# Substitutions in a minibinder against a bacterial MPN domain-containing protein

The site on this bacterial MPN domain-containing protein poses a mixed chemical problem. A helix exposes alanine, isoleucine and methionine beside a glutamine, a lysine and an arginine, and a nearby loop adds a tyrosine. A binder must cover the nonpolar surface while accommodating polar groups that are costly to remove from water.

The binder has 66 residues and meets the site mainly through helices 1 and 3. Each step makes one substitution in the template, the best design so far, and is judged against it. All structures and outcomes are computed predictions, untested by experiment.

Target sequence: MPVTQQTLALPRPLVNKILAHAQQNADIEVCGLIGNNALEGKEYYSINNISDDPACHFLMDAPEQIKAMKKMREKQQTLYAIVHSHPTADAKPSQLDIKESAYKDAYYIIISLNTKGVLEMRAYIQQEDSMKEIELLLEDS

Starting binder: QHKLPQIVVIQIVLEFVEMMKENYGNKKLFRRIYRMAVKFIKEYAPESFKEAALKFAKEEAEETLQ

## Step 1: Q11M

Binder Q11, in helix 1, lies against target M69 and hydrogen-bonds to target Y103. The predicted verdict on Q11M is an impaired binder. Methionine touches both residues but gives up the hydrogen bond, which suggests that the glutamine amide is worth more here than added nonpolar contact. The template keeps Q11.

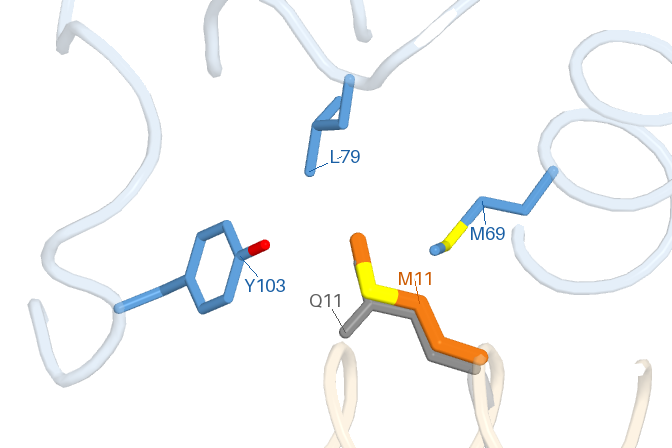
Q11M beside target M69, L79 and Y103, with the old side chain in gray, the new one in orange and target residues in blue. These views use one predicted model apiece and draw its polar contacts as dashes; only those that persist from model to model count as bonds in the text.

## Step 2: I10H

Binder I10, in helix 1, rests on target Q65, I66 and M69. I10H is classified, by prediction, as strongly affinity-reducing and is dropped. Histidine keeps these neighbors and hydrogen-bonds to Q65, but contacts shift elsewhere: the losses include binder L14 with target K70 and the salt bridge from binder E18 to target R73. A polar ring probably fits this largely nonpolar patch poorly.

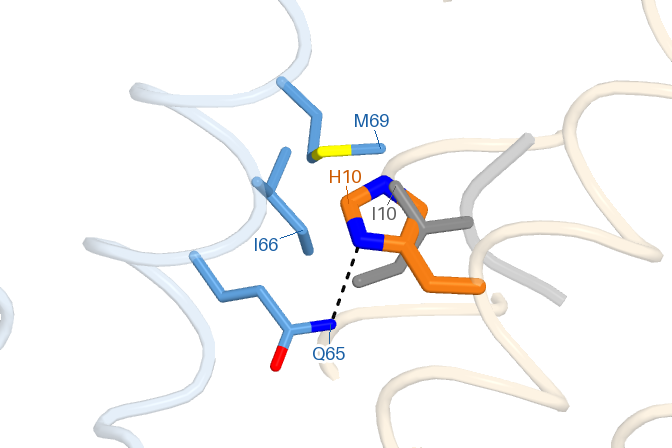
I10H with target Q65, I66 and M69.

## Step 3: F56L

In helix 3, binder F56 covers target I66 and K70. The F56L variant is expected to bind less tightly than the template, so F56 stays. Leucine reaches only I66, and the broader phenyl ring is likely needed to cover the hydrocarbon stem of K70 as well.

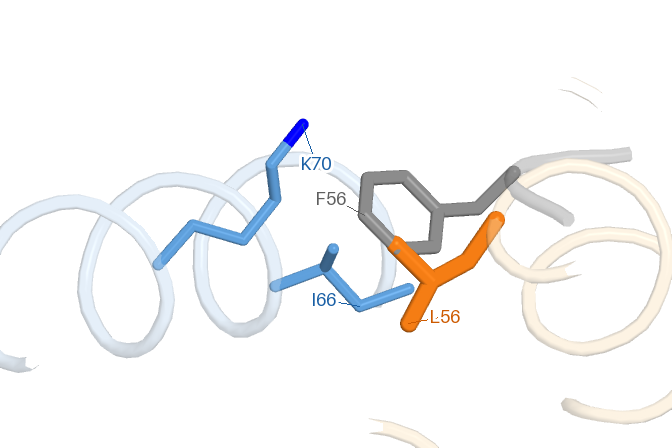
F56L with target I66 and K70.

## Step 4: E15N

Binder E15, in helix 1, forms a salt bridge with target R73. If tested, E15N is predicted to come out ahead of the template. Asparagine hydrogen-bonds to R73, and binder Q11 gains hydrogen bonds to the same arginine, including through backbone. The shorter side chain may let R73 settle where both binder residues can engage it. E15N enters the template.

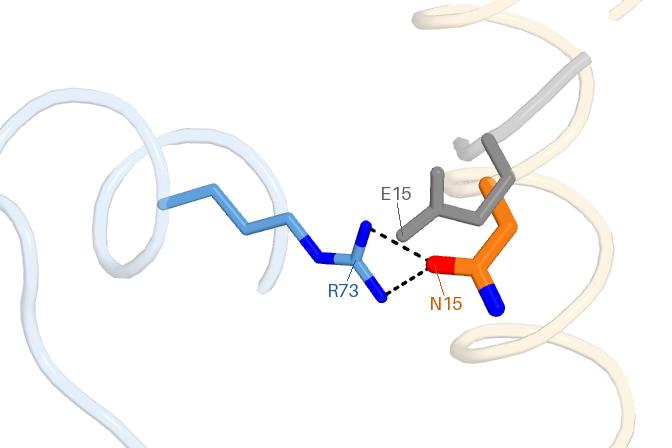
E15N with target R73.

## Step 5: I7T

Near the start of helix 1, binder I7 contacts target L79, I82 and Y103. For I7T, the computed verdict is an improved binder. Threonine leaves L79 and I82, hydrogen-bonds to target Q65 and sits against target M69 and Y103, while binder Q11 gains packing with Y103. A small side chain with a hydroxyl appears to suit this partly polar spot. The template becomes I7T/E15N.

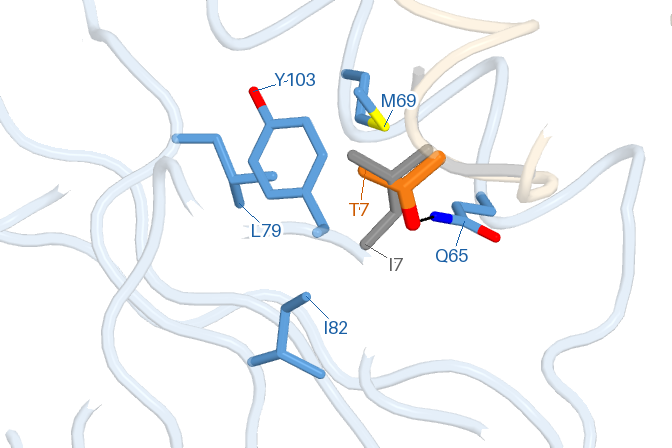
I7T with target Q65, M69, L79, I82 and Y103.

## Step 6: N15D

Binder N15 hydrogen-bonds to target R73. The modelled classification of N15D is affinity-neutral, and N15 is retained. Aspartate forms a salt bridge with R73 to no evident advantage. Since a short acid does as well as the amide, the earlier gain over glutamate probably reflects side-chain length more than charge.

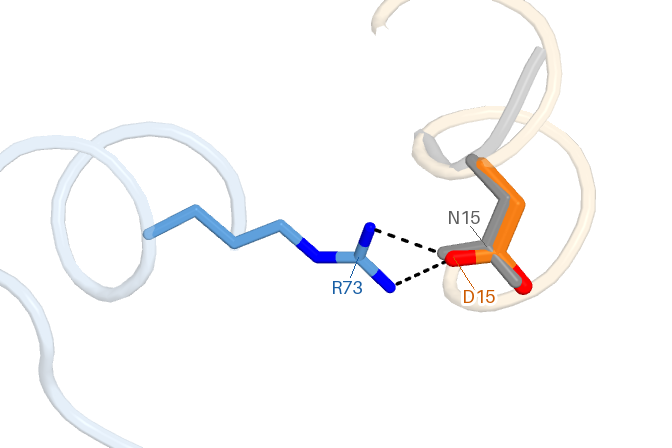
N15D with target R73.

## Step 7: A53Y

Binder A53, in helix 3, only grazes target I66. The A53Y variant is predicted to bind less tightly than the template and is set aside. Tyrosine packs against I66, but binder F49 trades its own I66 contact for target L59, and binder Q6 loses a hydrogen bond to the backbone of target M60. The ring seems to win its contact by displacing others.

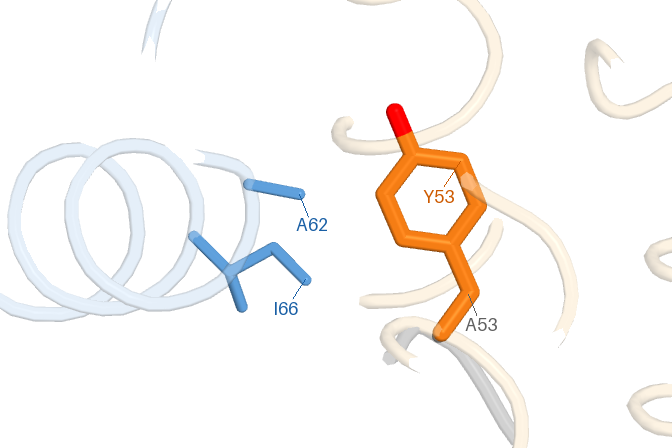
A53Y with target A62 and I66.

## Step 8: T7L

Binder T7 hydrogen-bonds to target Q65 and touches target M69 and Y103. In a test, T7L would be expected to fall behind the template. Leucine extends to target L79 and I82 but cannot make the hydrogen bond, and binder Q11 no longer packs against Y103. As with isoleucine, wider nonpolar contact apparently fails to match the fit of threonine, which stays.

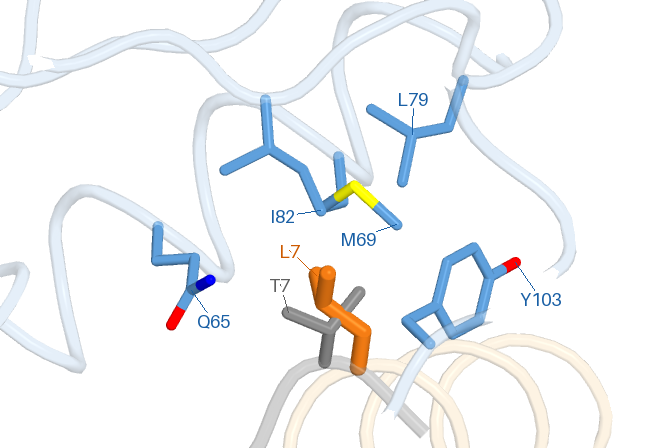
T7L with target Q65, M69, L79, I82 and Y103.

## Step 9: I10D

This substitution puts aspartate where binder I10 meets target Q65, I66 and M69. The predicted verdict is a severely impaired binder, and I10 is kept. The variant cannot be placed reliably on the target, so its contacts are unknown. A plausible cause is the cost of burying a carboxylate against I66 and M69, consistent with the poor showing of polar histidine.

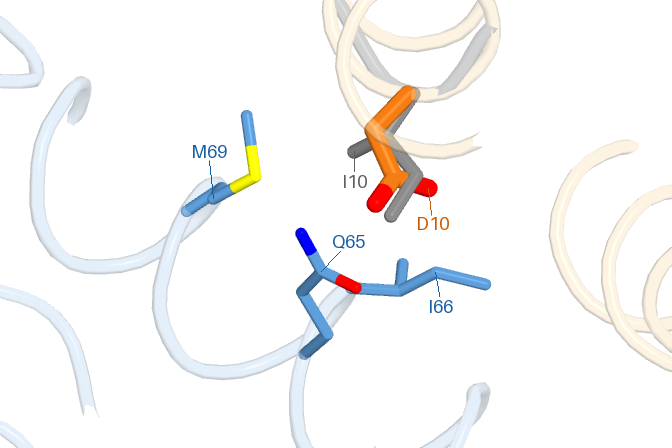
I10D laid onto the pose of the earlier design, with target Q65, I66 and M69.

## Step 10: F49L

Binder F49, in helix 3, lies over target A62 and I66. F49L is computed to be affinity-enhancing. Leucine keeps the same partners, and the only change elsewhere is that binder E60 stops packing against target K70. The contacts do not explain the gain, though a smaller side chain may simply fit more easily. The template becomes I7T/E15N/F49L.

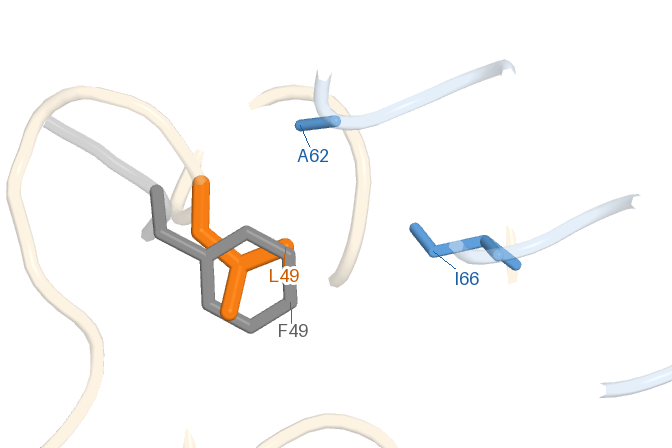
F49L with target A62 and I66.

## Step 11: F56K

The ring of binder F56 spans target I66 and K70. The F56K variant is modelled as binding less tightly than the template and is not adopted. Lysine still touches both residues, but brings its positive charge near K70, as binder K21 now does too. Repulsion probably adds to the loss of the flat ring, which leucine also lacks.

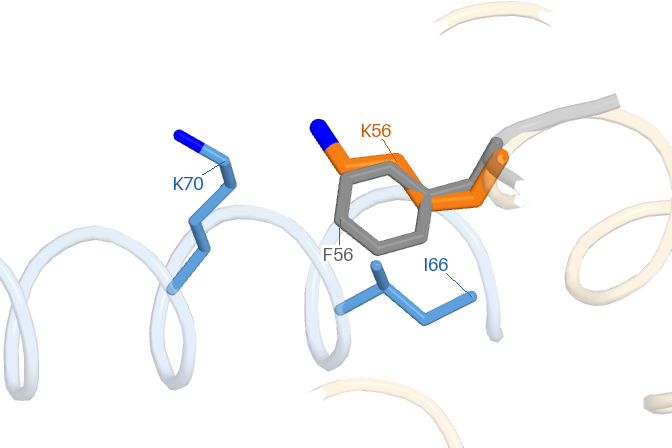
F56K with target I66 and K70.

## Step 12: A53F

Binder A53 makes only marginal contact with target I66. If tested, A53F is predicted to trail the template, so alanine remains. Phenylalanine reaches I66, while binder L49 loses that residue and binder A52 loses target P63. The resemblance to A53Y points to ring bulk, more than the tyrosine hydroxyl, as the likely problem.

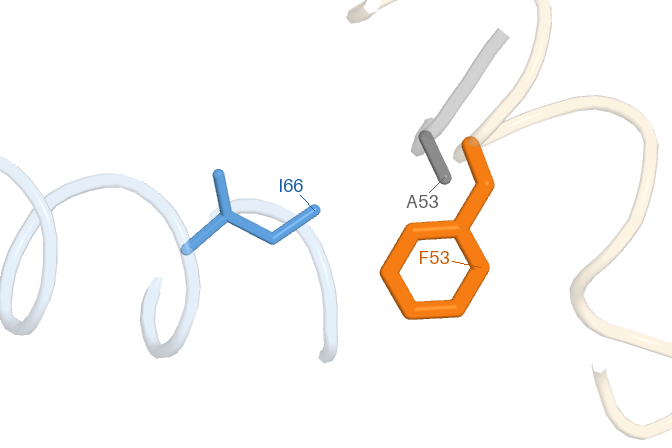
A53F with target I66.

## Step 13: L14V

Midway along helix 1, binder L14 nestles among target M69, K70 and R73. The computed verdict on L14V is a greatly impaired binder. Valine keeps M69 and R73 but misses K70. Binder Q11 also loses its hydrogen bonds to R73, and binder L49 parts from target I66. The reach of leucine appears to support the surrounding interface, and the template retains it.

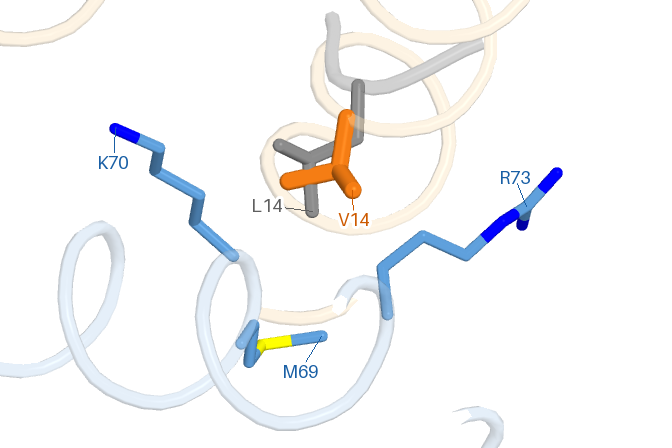
L14V with target M69, K70 and R73.

## Step 14: N15H

The amide of binder N15 is hydrogen-bonded to target R73. N15H is classified as affinity-neutral in the prediction, leaving the template unchanged. Histidine preserves the hydrogen bond and also lies against the arginine. Asparagine, aspartate and histidine all carry a polar group one methylene from the backbone, which may explain their equivalence.

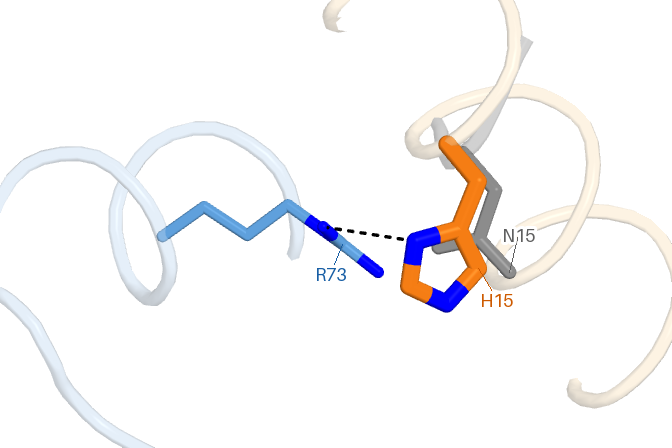
N15H with target R73.

## Step 15: Q6M

Binder Q6, in helix 1, touches target A62 and hydrogen-bonds to target Q65 and the backbone of target M60. The Q6M variant is expected to bind about as well as the template, which keeps Q6. Methionine retains only the A62 contact. The lost hydrogen bonds may contribute little overall because water can replace them.

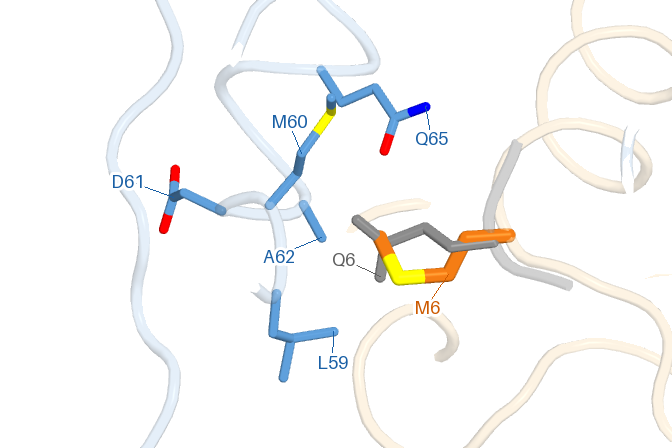
Q6M with target L59, M60, D61, A62 and Q65.

## Step 16: T7W

Binder T7 sits against target M69 and Y103 and shares a hydrogen bond with target Q65. If tested, T7W is predicted to finish behind the template. Tryptophan keeps the packing but loses the bond, and binder Q11 loses both its hydrogen bond and its packing with Y103. The indole probably crowds this corner, and T7 is retained.

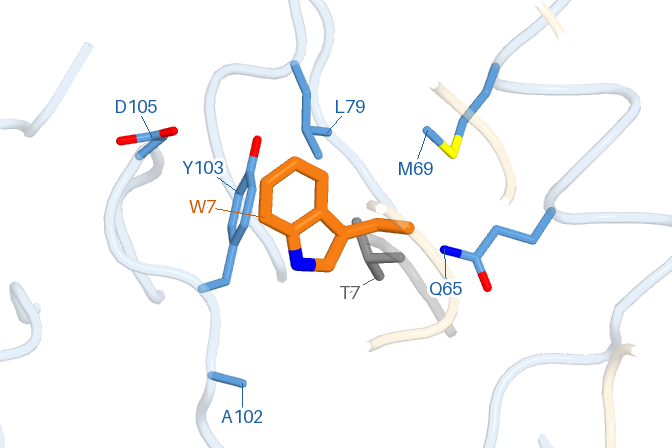
T7W with target Q65, M69, L79, A102, Y103 and D105.

## Step 17: E60L

Binder E60, in helix 3, forms a salt bridge with target K70. The predicted verdict on E60L is an equivalent binder, and the substitution is not carried forward. Leucine scarcely reaches K70, so the salt bridge seems dispensable, as is common for ion pairs exposed to water.

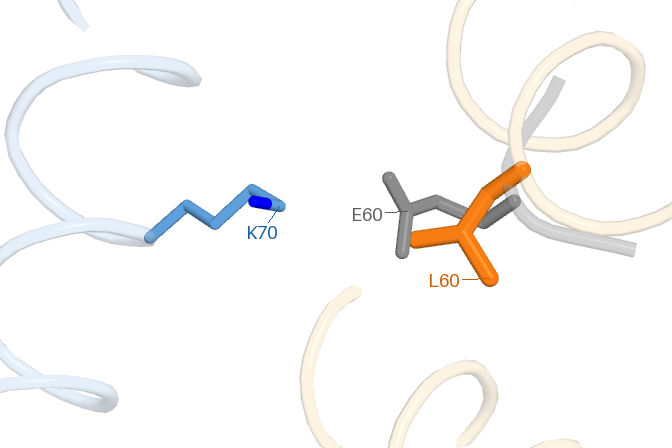
E60L with target K70.

## The I7T/E15N/F49L design

The best design of the series is I7T/E15N/F49L. It is predicted to be a far better binder than the starting design, and its interface is modelled with confidence.

Final binder: QHKLPQTVVIQIVLNFVEMMKENYGNKKLFRRIYRMAVKFIKEYAPESLKEAALKFAKEEAEETLQ

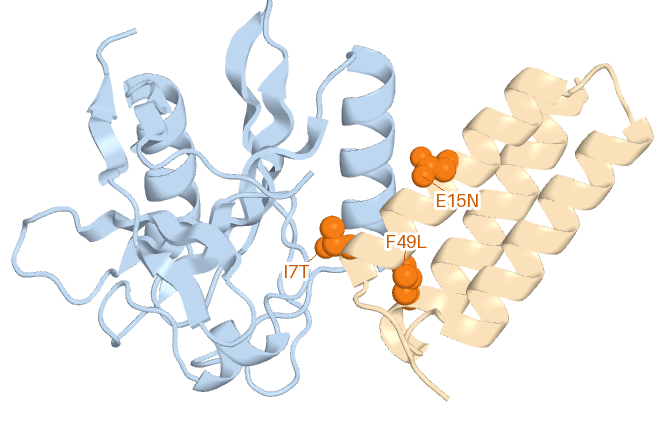
The final complex, with the target in pale blue, the binder in pale orange and the side chains that differ from the start as orange spheres.

## What the target wants from a binder

The predictions favor a nonpolar core laid along the target helix. Binder I10 covers target I66 and M69, and binder L14 spans target M69, K70 and R73; the largest predicted losses arise at these two binder positions. From helix 3, phenylalanine is preferred at binder position 56, across target I66 and K70, and leucine at position 49, over target A62 and I66.

Around this core, the predictions favor well-placed polar groups: threonine at binder position 7 for target Q65, glutamine at 11 for target Y103 and R73, and asparagine, aspartate or histidine at 15 for R73. Binder positions 6 and 60 each tolerate the nonpolar replacement tried.

The predictions argue against polar or charged residues at binder position 10, shortening at 14, aromatic rings at 53, larger hydrophobic residues at 7, and loss of the amide at 11 or the ring at 56. Added contact at one position is not favored when it disturbs the contacts of its neighbors.